The binder covers a loop and the strand that follows it on a NUDIX hydrolase from the Patescibacteria group. This surface mixes acidic side chains, hydrophobic residues and accessible backbone. The structures described here are models, so every effect on binding is a prediction.

Target sequence: MQEIPSEHFVGKVASKAIITRGDEVLIAFCHTRNENKLWDIPGGRVHHGEKPEDAVVREVMEELGVSIETRSIILMEQFLHSEGPTLLIAYEAELKNPEAPFLLPTDEIDEVRWITKEQLHKQEIFPVCLQAIETYFKRKTAT

Starting binder, a 93-residue minibinder: SPEGETPEAAKAREKAADKVREARAEARKLIQKLKKKAKELSKDDLEELEKLRQKFILAMQVFQQALDAKSPAAVFEKVHKKFKDIIDELKKI

Computed backbone of the complex, before any changes:
């Protein structure tokens, strides 16, 4: 007898950062997950027992070698990752030291790019990450 | 865009950066190929692979700094050489 699937979300949690600088946000290109040549925002999976806010700070340090200070949550959205259902929690964030260079201390991130709202169309971005970026820009123009 | 930069200089920068991206991709493929056959490599070859992997990471950092600064095409040509030198050494393994 086949067990009936749960009606409740079962999946992973990813904490990601919309890192801002003036009118720009930071996007990242990750070769290991980029079969579709899609740009992403920095961040990653939340560990067991880890606060989602702490996860995004940890992941940005691991990926980019920089410290961030998180602000408000911009978007919480479910999406289907290739490895299964995932809940995205996207934080607005700023660099603690804007002059610090990105170190890319692992070979997981190939490149980062600062983009304005007008530059969103110049590259393909993962849909849920694009949604988060668009939500950020919409809120910025509303204030 | 840097103040006073011509459209021709900006195009030259982007073309040079694209060549770097091509060399970076080639270097990454070679590193991944060698990592898949790591059990077949000598201790000396494994040490050399790790040394070249560290050079690859440093070259990526230099590339990122050049992108952030919107550096002239000549800077990207120097970065391109860094990746090409890494490729040449990887092929010896």
């Amino acid at each position: 007898m086949q067990e009936i699937p749960s009606e409740h979300f079962v999946g992973k949690v990813a904490s990601k950062a919309i890192i801002t600088r003036g009118d720009e946000v930071l996007i990242a290109f990750c070769h290991t997950r980029n079969e579709n040549k899609l740009w992403d925002i920095p961040g990653g999976r939340v560990h067991h027992g880890e606060k989602p806010e702490d996860a995004v700070v940890r992941e940005v340090m691991e990926e980019l070698g920089v410290s961030i200070e998180t602000r408000s949550i911009i978007l919480m959205e479910q999406f289907l990752h290739s490895e299964g259902p995932t809940l995205l929690i996207a934080y607005e964030a700023e660099l603690k030291n804007p002059e610090a260079p990105f170190l890319l201390p692992t070979d997981e991130i190939d490149e980062v790019r600062w983009i304005t709202k007008e530059q969103l169309h110049k590259q393909e971005i993962f849909p849920v990450c694009l949604q988060a970026i668009e939500t950020y820009f919409k809120r910025k123009t509303a204030t | 865009s840097p103040e006073g930069e011509t459209p021709e200089a900006a195009k030259a920068r982007e073309k040079a950066a694209d060549k770097v991206r091509e060399a970076r991709a080639e270097a990454r493929k070679l590193i991944q190929k060698l990592k898949k056959k790591a059990k077949e490599l000598s201790k000396d070859d494994l040490e050399e692979l790790e040394k070249l992997r560290q050079k690859f990471i440093l070259a990526m950092q230099v590339f990122q700094q050049a992108l952030d600064a919107k550096s002239p095409a000549a800077v990207f040509e120097k970065v391109h050489k860094k990746f090409k030198d890494i490729i040449d050494e990887l092929k010896k393994i």

The target's loop runs from F102 to I109 and its strand from D110 to W114, with H31 on another loop nearby. Initially, the binder's first helix offers R21, R24 and R28 to the acidic D110 and E111, while its second sets M60, Q64 and L67 against D107, V112 and E111, respectively. Each candidate adds binder mutations to the current lead, the best design so far.

## Candidate 1

The R53->Y, L67->F variant's affinity probably sinks below that of the starting design. On the second helix, R53 grazes the target's D107 and L67 rests against E111. With aromatic rings at both positions, no reliable binding arrangement emerges, and neither mutation can be singled out.

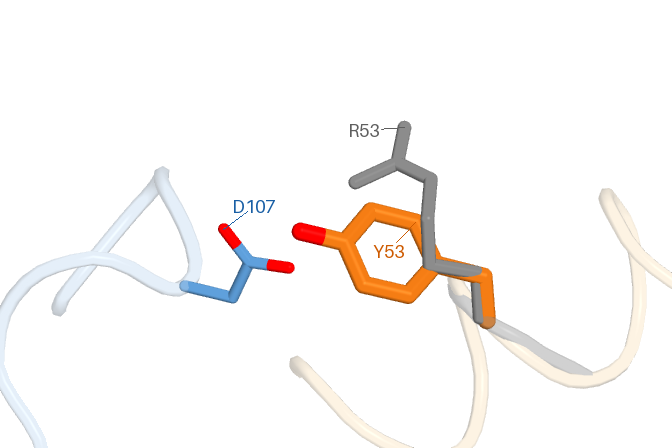
R53->Y near the target's D107, with the variant laid onto the earlier pose (old side chain gray, new one orange, target residues blue). Throughout, dashed lines are the polar contacts of just the one model drawn; the description keeps to bonds found in a majority of the models.

## Candidate 2

Modelling places M60->Y far below the current lead. Methionine lies against the target's D107, whereas the tyrosine variant cannot be placed with confidence. A broad, rigid ring may fit poorly where a flexible chain is accommodated.

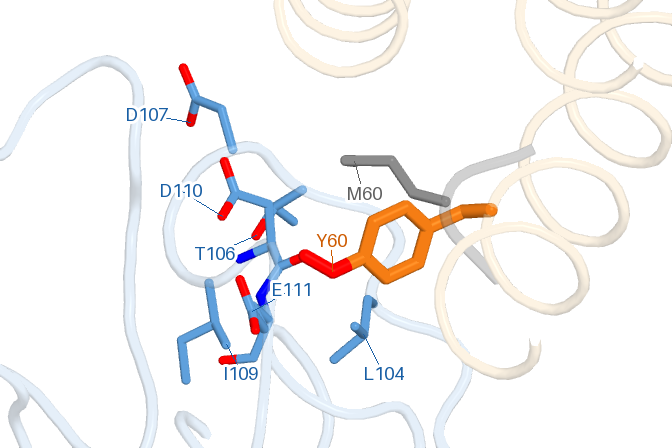
M60->Y among the target's L104, T106, D107 and I109 to E111.

## Candidate 3

When M60->K enters the binder, predicted affinity rises sharply, and this candidate becomes the current lead. Where methionine only packs on the target's D107, lysine hydrogen-bonds to the backbone of T106 and I109 and lies against D110. It likely succeeds by remaining slender while offering a charged hydrogen-bond donor to backbone carbonyls in an acidic neighbourhood.

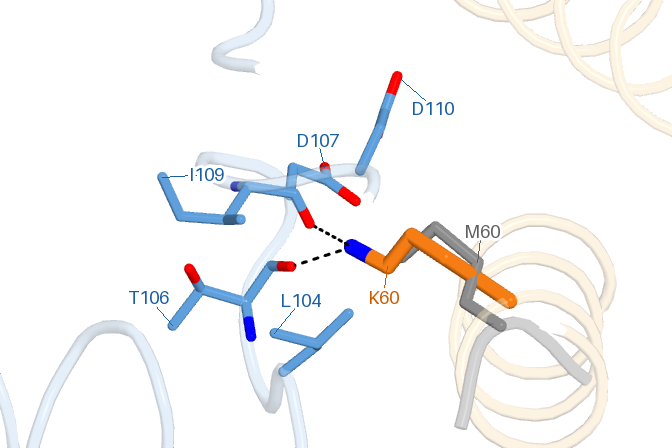
M60->K with the target's T106, D107, I109 and D110.

## Candidate 4

Upon R21->M and F56->Y, the complex is expected to form far less readily. R21, on the first helix, makes a salt bridge with the target's E111, albeit near the like-charged R113; F56, on the second, only brushes D107. The variant has no dependable pose. Losing the bridge is a plausible cause, but the added hydroxyl may also matter.

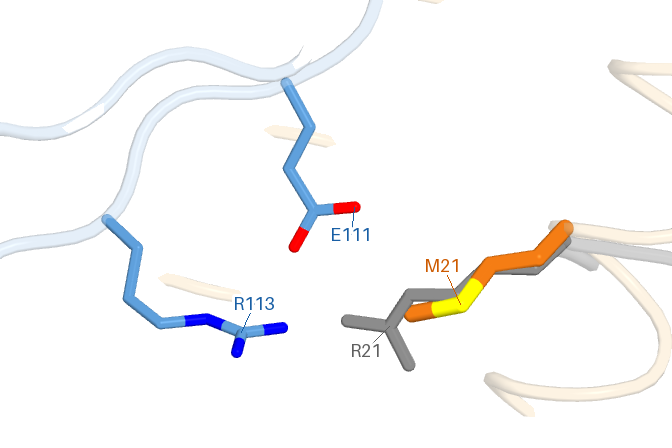
R21->M beside the target's E111 and R113.

## Candidate 5

The E47->K variant's affinity probably stays level with the current lead. Neither residue at this second-helix position keeps contact with the target, so the charge reversal appears too remote to matter.

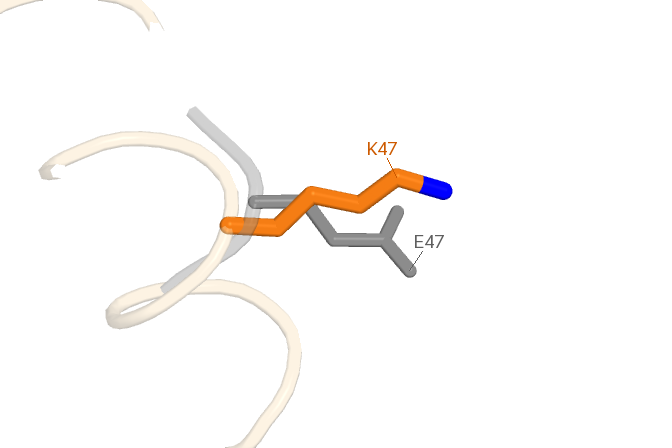
E47->K, with no target residue close enough to draw.

## Candidate 6

The computed ranking puts K60->H with Q61->F far below the current lead. Histidine packs on the target's L104 and D110 and keeps the backbone hydrogen bond to I109, but loses that to T106. Phenylalanine lies against P101 and L103, giving up glutamine's bond to the L103 backbone.

Elsewhere, the binder's R24 and R53 lose salt bridges to E111 and D107, R28 exchanges its backbone bond to D107 for a salt bridge, and Q65 bonds to the F102 backbone. The gains apparently fail to offset the lost polar contacts.

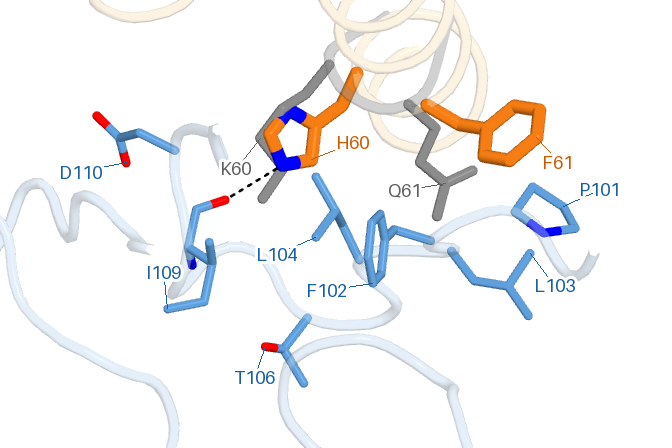
K60->H and Q61->F along the target's P101 to L104, T106, I109 and D110.

## Candidate 7

With R24->K and R28->H in the first helix, predicted affinity falls. R24 bonds to the target's D110 backbone and pairs with E111, whereas lysine scarcely reaches D110. Histidine packs on H31, T32 and D107 and hydrogen-bonds to T32, but lacks R28's salt bridge to D110 and backbone bond to D107. Arginine's reach and multiple donors may be what is missed, although the two effects are not separated.

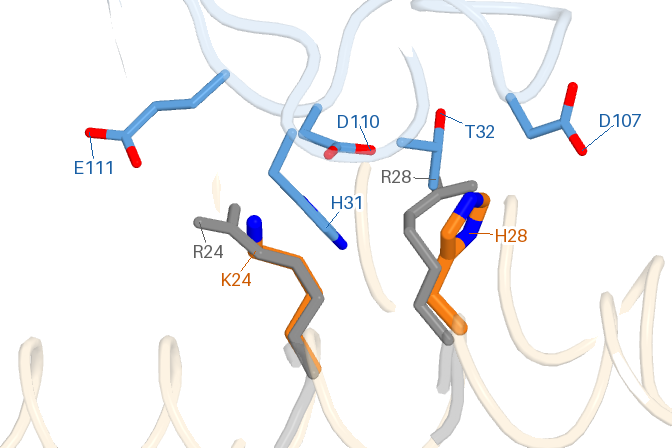
R24->K and R28->H facing the target's H31, T32, D107, D110 and E111.

## Candidate 8

Upon F56->L, the modelled complex forms about as readily as before. Phenylalanine's marginal contact with the target's D107 disappears, suggesting that the ring contributes little to the interface.

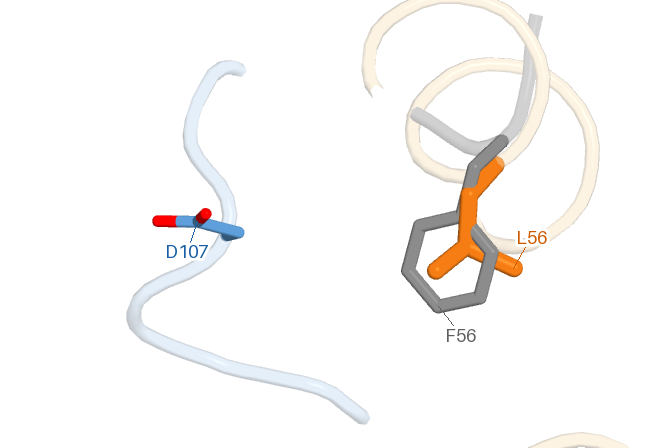
F56->L near the target's D107.

## Candidate 9

The affinity of the K60->G, Q61->R variant probably drops below the current lead. Arginine preserves glutamine's packing and backbone bond at the target's L103, but glycine has no side chain to replace lysine's bonds to T106 and I109. The binder's R28 and R53 also lose their respective backbone bond and salt bridge to D107. Removal of the lysine is the likelier cause.

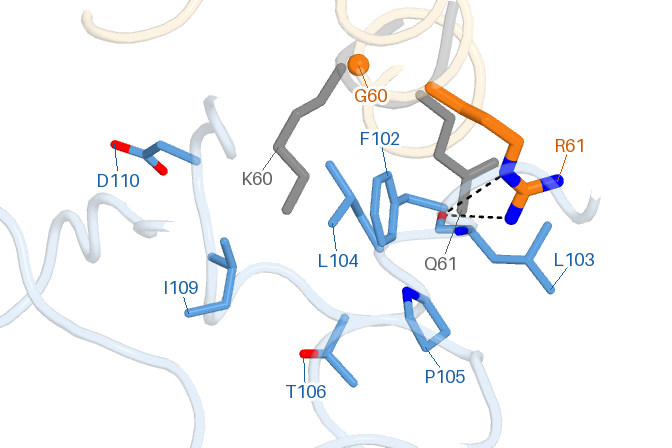
K60->G and Q61->R beside the target's F102 to T106, I109 and D110.

## Candidate 10

Modelling sets E3->P level with the current lead. This position lies in a loop at the binder's N-terminus, where neither residue engages the target.

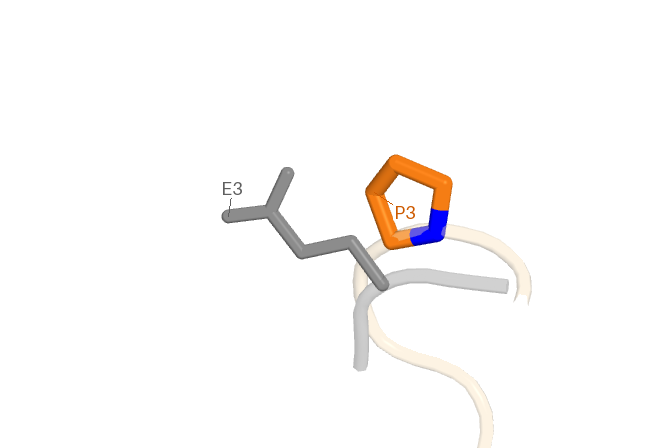
E3->P, with no target residue within drawing range.

## Candidate 11

Introducing Q61->V and Q64->L lowers predicted affinity. Valine only skims the target's F102 to L104, while leucine retains glutamine's packing on L104 and V112. Neither side chain can hydrogen-bond, so the links to the L103 and V112 backbone disappear. Their loss plausibly outweighs a new salt bridge from the binder's K60 to D110.

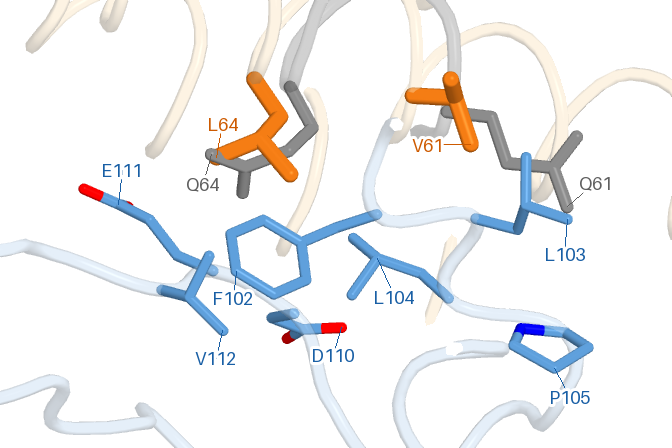
Q61->V and Q64->L against the target's F102 to P105 and D110 to V112.

## Candidate 12

Upon L67->N, the complex is predicted to form about as readily. A hydrogen bond to the target's E111 replaces leucine's packing, and the binder's F63 now rests on that glutamate. The exchange appears to be even.

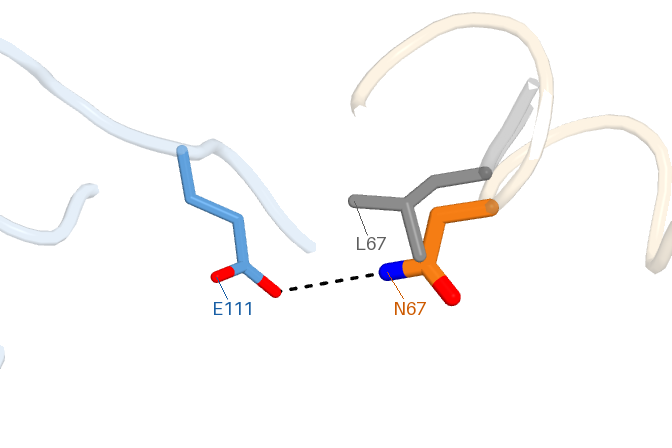
L67->N next to the target's E111.

## Candidate 13

The R21->I, K60->Y variant's affinity probably falls far below the current lead. The mutations remove the side chains that pair with the target's E111 and bond to the T106 and I109 backbone, and no convincing pose results. Tyrosine at position 60 is already costly alone in candidate 2, so the share due to isoleucine is unknown.

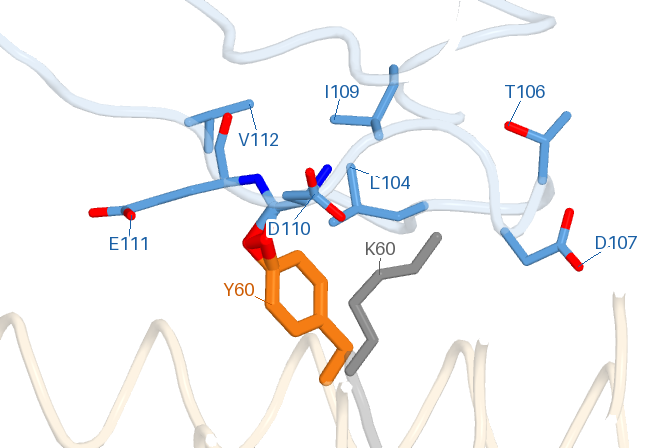
K60->Y amid the target's L104, T106, D107 and I109 to V112.

## Candidate 14

The calculations place I57->A alongside the current lead. Alanine gives up isoleucine's faint contacts with the target's L104, P105 and D107. Nearby, the binder's K60 gains a bond to the L104 backbone and a salt bridge to D110, while Q61 shifts its backbone bond from L103 to F102. Bulk at position 57 seems dispensable.

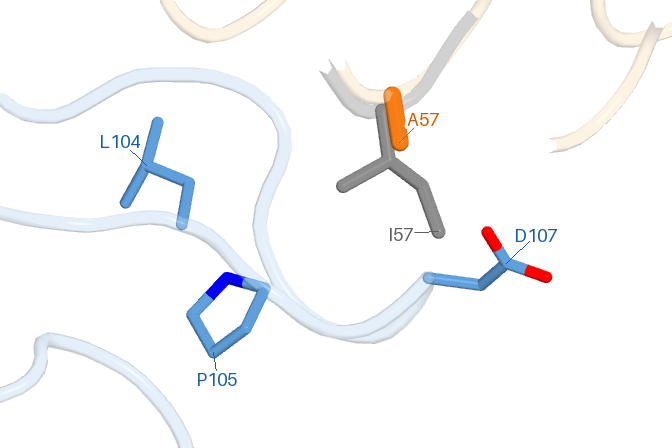
I57->A near the target's L104, P105 and D107.

## Candidate 15

When R28->Y is introduced, predicted affinity holds. Tyrosine still packs on the target's H31 but loses the D107 backbone bond and D110 salt bridge, while the binder's I57 settles against P105. These polar contacts thus appear expendable, which hints that position 24 matters more in candidate 7, though histidine and tyrosine need not behave alike.

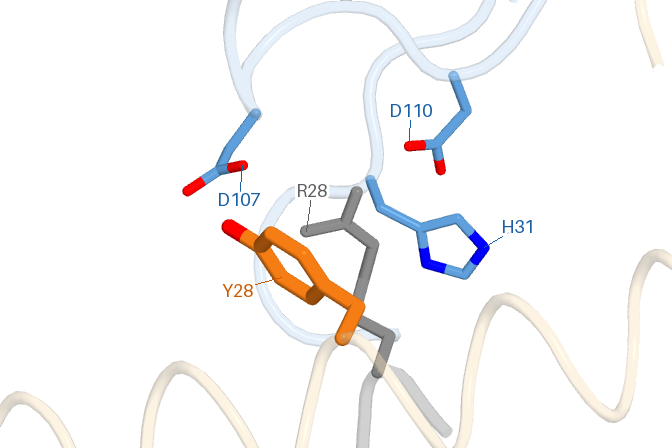
R28->Y with the target's H31, D107 and D110.

## Candidate 16

Upon Q61->R and D68->M, the complex is expected to form more readily, and this candidate becomes the current lead, retaining K60. Arginine keeps glutamine's packing and backbone bond at the target's L103. Aspartate hardly reaches F102, whereas methionine packs on F102, V112 and W114. The binder's I57 also meets P105, and K60 forms a salt bridge with D110.

Covering a hydrophobic patch with a flexible nonpolar chain is an attractive explanation, as is a more positive binder facing an acidic site. Neither mutation is tested alone, so the gain belongs to the pair.

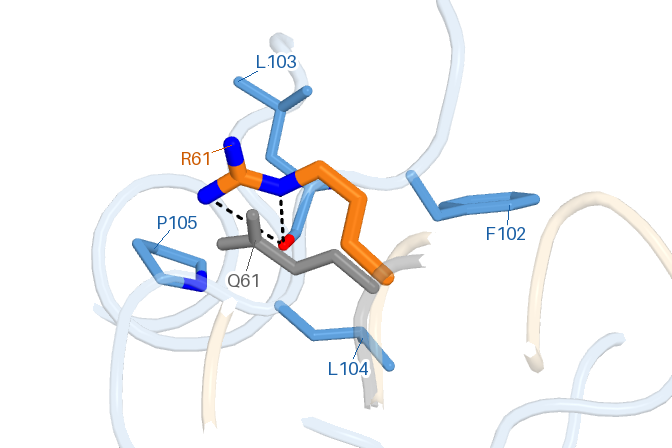
Q61->R beside the target's F102 to P105.

## Candidate 17

The K60->Y, Q64->Y variant's affinity probably sinks far below the current lead. Lysine's backbone bonds to the target's T106 and I109 and its bridge to D110 are at stake, as are glutamine's packing on L104 and V112 and bond to the V112 backbone. As in every candidate with Y60, the pose is uncertain, leaving the effect of Y64 unresolved.

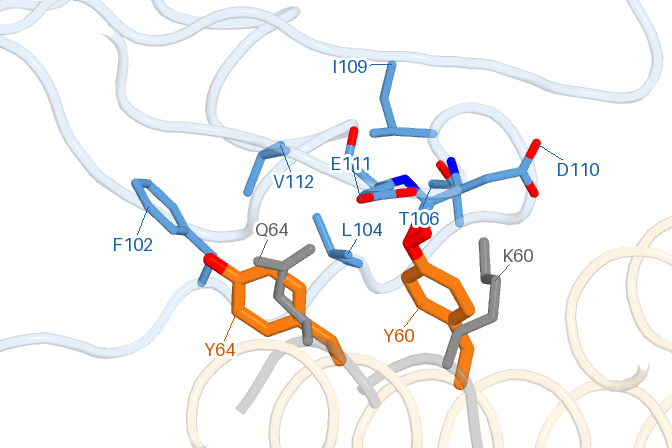
K60->Y and Q64->Y near the target's F102, L104, T106 and I109 to V112.

## What the target favors

The best design is candidate 16, which carries M60->K, Q61->R and D68->M. It has a confidently modelled interface and is predicted to bind far better than the starting design.

Final sequence: SPEGETPEAAKAREKAADKVREARAEARKLIQKLKKKAKELSKDDLEELEKLRQKFILAKRVFQQALMAKSPAAVFEKVHKKFKDIIDELKKI

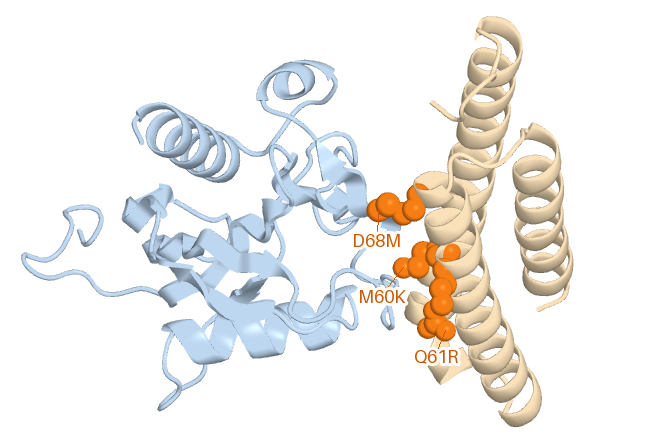
The final complex, with the target pale blue, the binder pale orange and side chains that differ from the start as orange spheres.

The predictions most clearly favor lysine at binder position 60, bonding to the target's T106 and I109 backbone beside D110. They also favor hydrogen-bond donors at 61 and 64 for the L103 and V112 backbone, and, alongside R61, methionine at 68 over F102, V112 and W114. Arginines at 21 and 24 appear worth keeping opposite E111 and D110, though this evidence comes from paired mutations.

Binder positions 3, 28, 47, 56, 57 and 67 each tolerate a substitution without predicted gain. The models argue against a ring or glycine at 60, against making 61 and 64 both nonpolar, and against aromatic residues at 53 and 67 together.